User: How can an antibody grip a surface that mixes acidic side chains with greasy ones? That is the problem posed by this site on an SCP2 domain-containing protein from a Candidatus Lokiarchaeota archaeon.

The target: MVDMKLASEVKGLRDKGFGDDPKLVLKIFELMKQASAEIDDLQEELEDIDEFVGQMVVEDKDFKWWVKIGDGTFDYGEGESSDPSFTMSGNWETMGGLMSGEMIN

The starting Fv: VH: EVQLQQSGPELVKPGASVKVSCKASGYTSTFYVMYWVKQNHGESLEWIAYIIHGFGLPFYNQKFQGKATVTLDKSSSTAFMHLNSLTSEDSAVYYCARKHRGLFFWGQGTLVTVSA VL: QAVVTQESALTTSPGETVTLTCRSSTGAVTEKHKANWVQEKPDHLFSGLIGVTSNRVPGVPARFSGSLTGDKAVLTITGAQTEDEAIYFCALSYSIDRVFGGGTKLTVL

In silico complex, binder last:
Amino acid sequence: MVDMKLASEVKGLRDKGFGDDPKLVLKIFELMKQASAEIDDLQEELEDIDEFVGQMVVEDKDFKWWVKIGDGTFDYGEGESSDPSFTMSGNWETMGGLMSGEMIN
Amino acid sequence: EVQLQQSGPELVKPGASVKVSCKASGYTSTFYVMYWVKQNHGESLEWIAYIIHGFGLPFYNQKFQGKATVTLDKSSSTAFMHLNSLTSEDSAVYYCARKHRGLFFWGQGTLVTVSA
Amino acid sequence: QAVVTQESALTTSPGETVTLTCRSSTGAVTEKHKANWVQEKPDHLFSGLIGVTSNRVPGVPARFSGSLTGDKAVLTITGAQTEDEAIYFCALSYSIDRVFGGGTKLTVL
């Protein structure tokens, strides 16, 4: 079930950015997880993606999160994954920019 | 049936940046996956990145991290790839390709030439 | 890191059956690799042929087929035509990565 209060909050975060709090990125991933369980078009696209686990590292904020995408699923968590397929690292300016760059209809 | 129209050829100098566009037509979808591919001098193909629209998440081939940035303008159904700090090694034909049910539908390619 | 290997060149004649192969340095090619075949014609014209090992892209002639044979992905052209003269790339999926082979130049004489 997609939380509409979360959806509104995520829209605000994408419009205004995340400031100095990288943990706010997790709200985007929570919304995506909820959407992946409910939206048929998204499930179809996720089935087309080979499953992988991405480790994300924000070097200047001591913040990490992981994402698991594919085989019709989407999952995420804070911290380290035990067996990531790849690691993407960068400073917060770069990593935060990646999370806020797209329009969502 | 999805059709992809890419921007025209670019002739640029070393150190410059370029923005390649890829406009999708034929379908509107809330979520889709777009790939970007480099063809070096007609010999080899390398994937550059893909982006899962709707999630706002690009994923990059490690070789192209820092070189390429992919974005989308959903209002115009146009995907973009920005290449920065160009060198002669970046001279290539660049393609966008939409994935649908495991099948790829290719754009016509954009020739980028980096010449001193 | 994985390397995908194809024949560099093959020659056939109109009406003949020709088989192009695609090998992985990591071992046998399986359905998990979701083999993809792409045709390049002159002036960098790319057209998808086959995805997910064997699924033909709509509009691709039935003479093109994909399969797994032995440890390899295979593209078969049954009854080659002169217009099939092209470069054929395979690509294999390894989690987030998609790795292309070097391409096979098919000549139809």

Expert: Carboxylates need water or polar partners, while hydrophobic groups favor burial, so a binder has to accommodate both. Every structure and binding outcome here comes from prediction, with nothing measured.

Numbering is sequential along each chain. HC and LC mark the antibody's heavy and light chains, and unprefixed residues are the target's. Each variant is compared with the template, the best design so far.

User: What does LC K32T do?

Expert: Predicted affinity is essentially unchanged. Lysine and threonine both only graze D50, so this CDR-L1 charge seems to contribute little. The starting design remains the template.

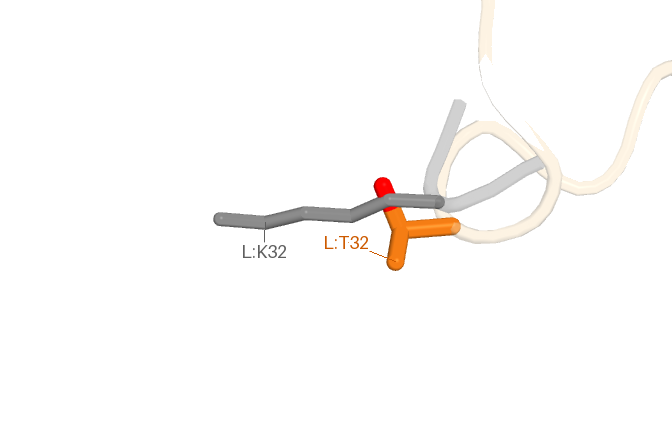
LC K32T, with no target residue near enough to draw; close-ups show old side chains in gray, new ones in orange and target residues in blue. Dashes in these pictures mark polar contacts in a single prediction; some don't hold up in repeat predictions, and the text doesn't count them.

User: And HC F55M, in CDR-H2?

Expert: Computed binding goes up, making this the template. Phenylalanine lies against M32 and L42, whereas the flexible methionine meets I69 in a shifted pose. Some hydrophobic contacts disappear, but salt bridges form from LC K34 to D71 and from LC R98 to D50, which may explain the gain.

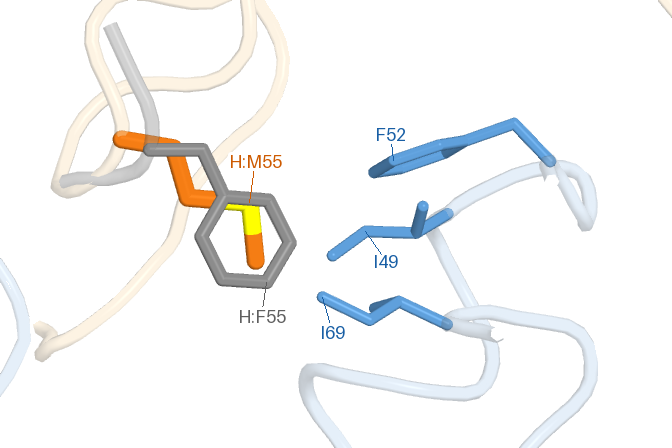
HC F55M near I49, F52 and I69, with the old binder laid onto the new pose.

User: What about HC M55F/L57I?

Expert: That variant is expected to be a weaker binder. The restored phenylalanine returns to M32 and L42, and HC 57 trades F52 and F86 for F29. The pose moves and both new salt bridges break, a plausible cost, though neither mutation is isolated against this template.

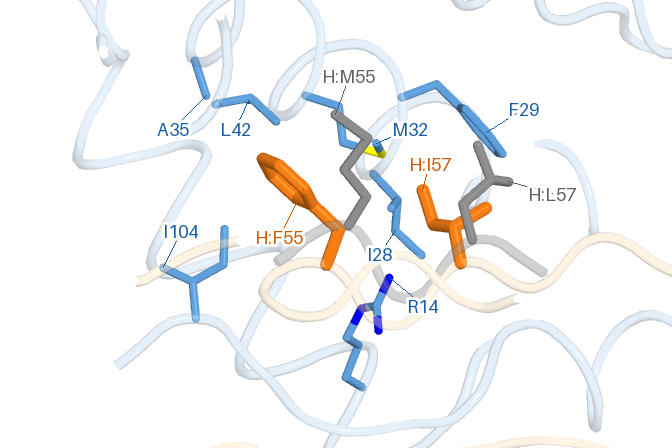
HC M55F/L57I near R14, F29, M32 and L42, with the old binder laid onto the new pose.

User: How does HC R101K fare in CDR-H3?

Expert: It is a predicted loss. The arginine forms a salt bridge with E44 while its backbone hydrogen-bonds to D48. Lysine yields no reliable pose, which suggests that arginine's reach or its broad guanidinium group matters beyond charge alone.

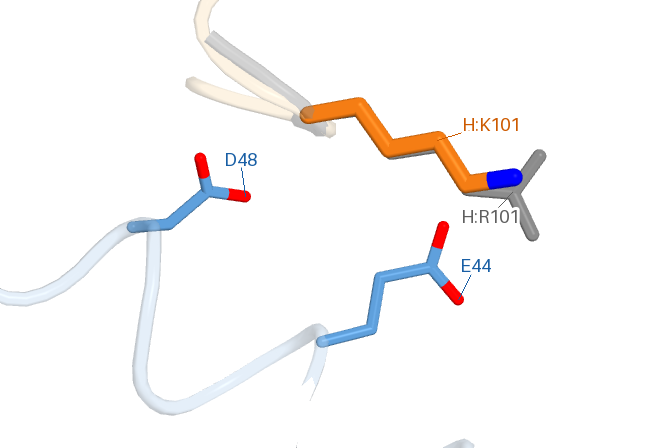
HC R101K near E44 and D48, with the variant laid onto the template's pose.

User: And HC F59T/R101N?

Expert: Predicted affinity is far lower, and the complex cannot be placed with confidence. The pair removes both the CDR-H2 ring resting on F52 and the charge facing E44. Either could be responsible.

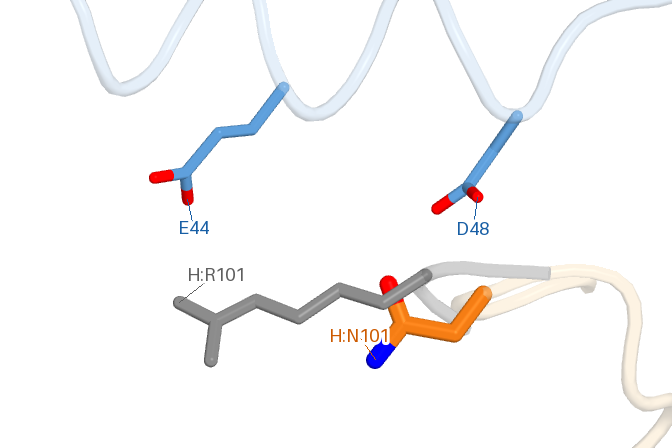
HC R101N near E44 and D48.

User: What happens with HC F59M and LC S93N together?

Expert: Computed binding goes down. HC 59 leaves F52 for F86, while LC 93 in CDR-L3 goes from brushing D50 to hydrogen-bonding with it. Lost aromatic packing may outweigh that bond, but the two effects cannot be separated.

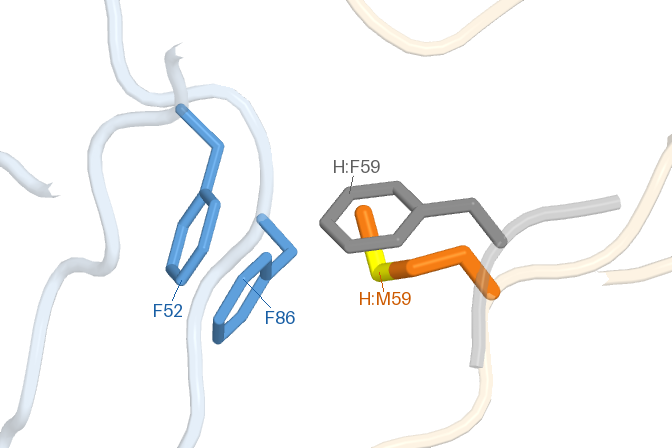
HC F59M near F52 and F86.

User: How about LC I96A?

Expert: A large predicted loss follows, with no dependable pose. This isoleucine only skims E51 in the template, so its contacts there do not explain the drop. It does lie against F52 and F86 in the starting design, hinting that its bulk is useful.

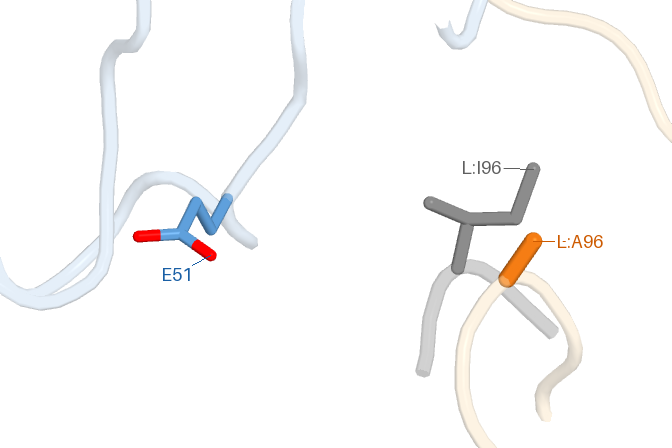
LC I96A near E51, with the variant laid onto the template's pose.

User: What does HC G102A do?

Expert: Predicted affinity is lower. The glycine backbone hydrogen-bonds to D48, whereas alanine only grazes E44. The pose shifts, and although HC K99 gains a salt bridge with D48, CDR-H2 loses packing on I49 and I69. Even a methyl group may disturb this stretch of CDR-H3.

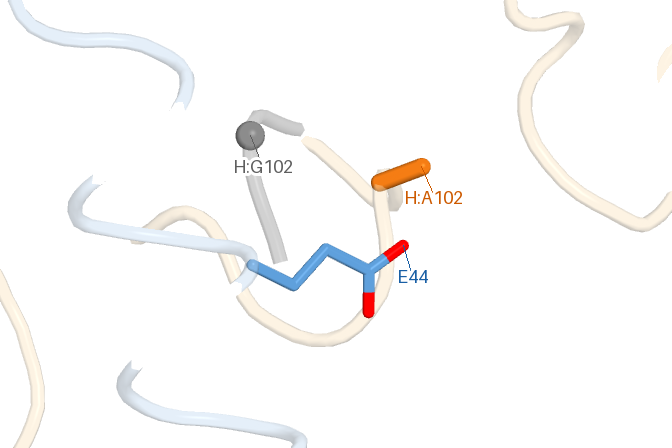
HC G102A near E44, with the old binder laid onto the new pose.

User: And HC S29H/R101K?

Expert: This one is expected to be a weaker binder. HC 29 in CDR-H1 goes from a faint touch on E45 to packing against D41. The lysine keeps the backbone bond to D48 but lacks the E44 salt bridge, and the shifted pose also separates LC K34 from D71. That fits the result for HC R101K alone.

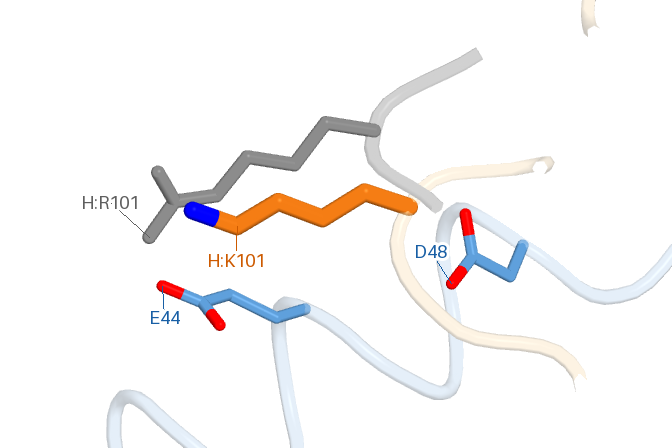
HC R101K near E44 and D48.

User: What about HC L57E?

Expert: Computed binding goes down sharply, and no convincing pose emerges. The leucine nestles against F52 and F86. A carboxylate is probably costly to bury beside those rings, especially on an already acidic target.

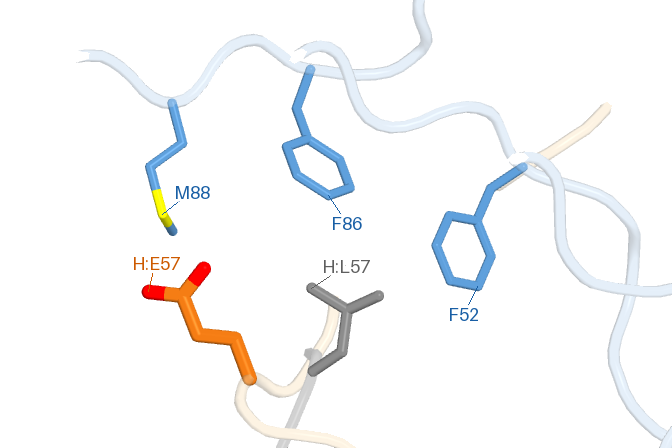
HC L57E near F52, F86 and M88.

User: How does HC M55V compare?

Expert: It gives a predicted loss. The antibody adopts a different pose, with valine on M32 where methionine had contacted I69. The short, branched side chain may be unable to support the template's arrangement.

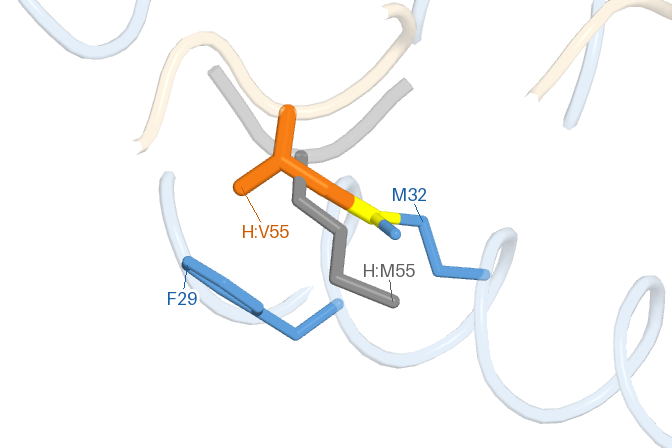
HC M55V near F29 and M32, with the old binder laid onto the new pose.

User: And HC Y50F/M55Y?

Expert: Predicted affinity is far higher, and this becomes the template. HC 50, which only brushed D50 as tyrosine, now packs against F52. HC Y55 leaves I69 to settle among M32, L42, F74 and I104, hydrogen-bonding to the M32 backbone. In the shifted pose, HC I52 and HC F59 cover I69.

Tyrosine offers a ring for burial plus a polar tip, and dropping the hydroxyl at HC 50 may suit its greasy neighbor. The credit belongs to the pair.

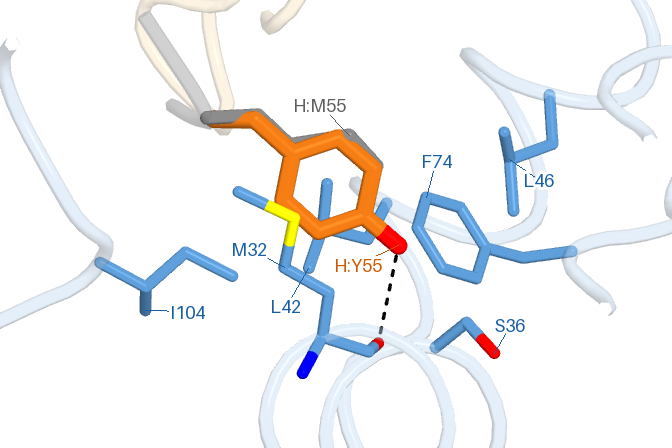
HC M55Y near M32, L42, F74 and I104, with the old binder laid onto the new pose.

User: What does HC F31Y do in CDR-H1?

Expert: Computed binding holds about level, so the template stays. Both rings lie against D41, L42 and E45. Tyrosine also reaches I104, but HC Y55 loses its bond to M32, so the changes may cancel.

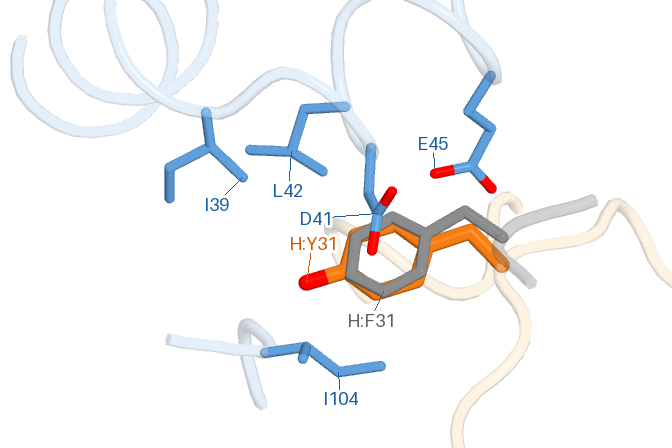
HC F31Y near D41, L42, E45 and I104.

User: And LC S95K?

Expert: It is expected to be a much weaker binder. Serine hydrogen-bonds to S85 and the E51 backbone, while lysine makes only a backbone bond to D50. The pose shifts, and despite new salt bridges elsewhere, CDR-H1 loses packing on D41, E45 and I49. The disturbed fit seems to outweigh the added charge.

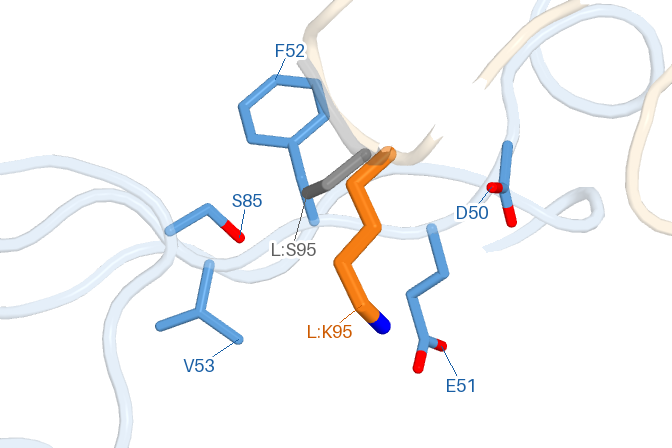
LC S95K near D50, E51 and S85.

User: What about HC G54S?

Expert: This brings a predicted gain and is carried forward in the template. Serine keeps glycine's backbone hydrogen bond to E45 and adds another through its side chain, while HC F31 picks up I39. A small hydroxyl appears well suited to this acidic partner.

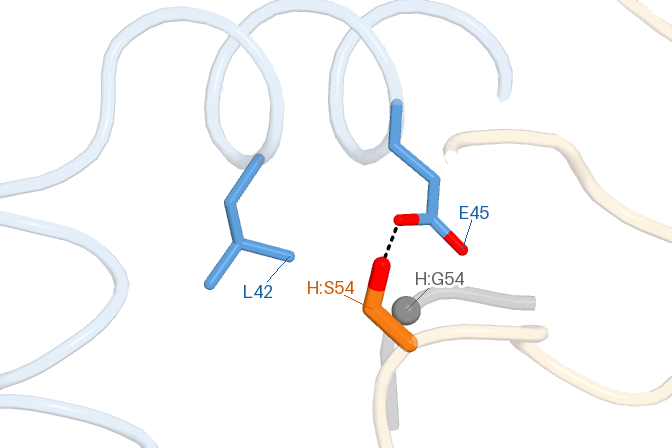
HC G54S near L42 and E45.

User: How do HC F31Y and LC S95K fare together?

Expert: Predicted affinity is about the same, leaving the template in place. HC 31 keeps its partners, while the lysine gives up serine's hydrogen bonds and the salt bridges from LC K34 to D71 and LC R98 to D50 disappear. The contacts do not explain why lysine is tolerated here, and both HC S54 and HC Y31 distinguish this from its earlier setting.

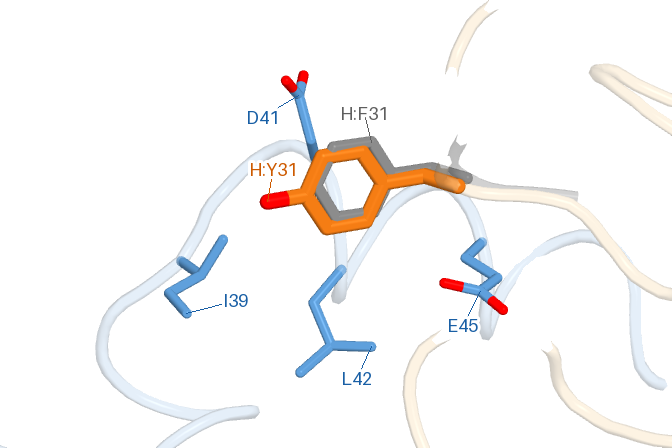
HC F31Y near I39, D41, L42 and E45.

User: And HC F31Y/H100W?

Expert: Computed binding shows no real change, and the template stands. HC 31 again packs as before. At HC 100, histidine skims E44 and D48 and tryptophan only D48, so the larger ring apparently finds little to grip.

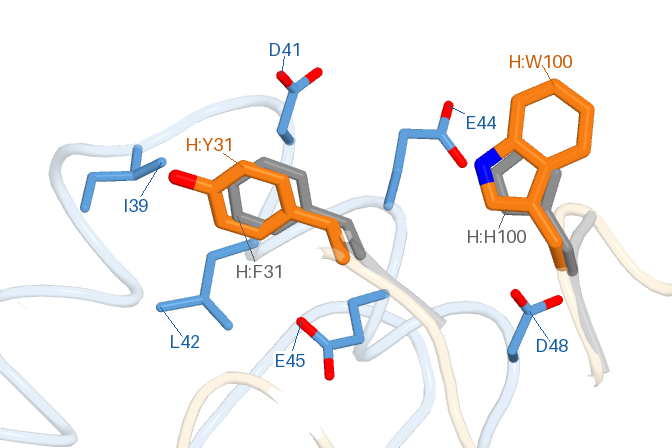
HC F31Y/H100W near I39, D41, L42, E44, E45 and D48.

User: Which design comes out best?

Expert: The one carrying HC Y50F/G54S/F55Y, with its light chain unchanged. It has a confidently modelled interface and is expected to be a much stronger binder than the start.

Its sequence: VH: EVQLQQSGPELVKPGASVKVSCKASGYTSTFYVMYWVKQNHGESLEWIAFIIHSYGLPFYNQKFQGKATVTLDKSSSTAFMHLNSLTSEDSAVYYCARKHRGLFFWGQGTLVTVSA VL: QAVVTQESALTTSPGETVTLTCRSSTGAVTEKHKANWVQEKPDHLFSGLIGVTSNRVPGVPARFSGSLTGDKAVLTITGAQTEDEAIYFCALSYSIDRVFGGGTKLTVL

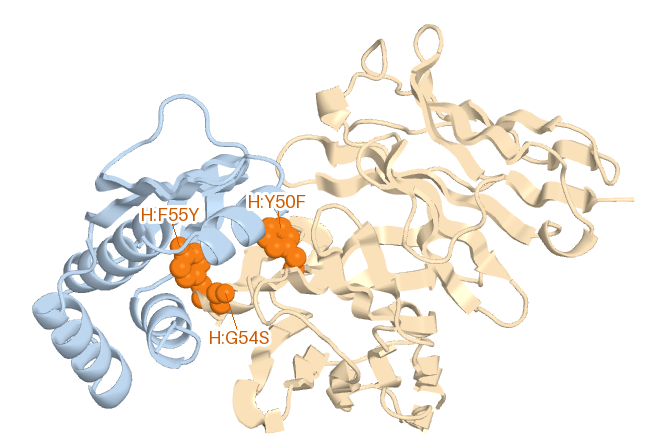
The whole final complex, with the target in pale blue, the binder in pale orange and side chains that differ from the start as orange spheres.

User: So what does this target want from a binder?

Expert: The predictions favor a largely hydrophobic CDR-H2 flanked by well-placed polar partners. HC F50 and HC F59 cover F52, helped by LC I96, while HC Y55 lies among M32, L42 and F74 and HC L57 adds nonpolar packing. Either phenylalanine or tyrosine serves at HC 31.

For the acidic residues, they favor serine at HC 54 facing E45, arginine at HC 101 facing E44, and glycine at HC 102 beside D48. LC K34 and LC R98 pair with D50, and serine is the safer choice at LC 95.

They disfavor an acid at HC 57, valine at HC 55, alanine at LC 96 or HC 102, and replacing HC R101, even with lysine. On this acidic surface, the placement of a positive charge appears to matter more than simply adding one.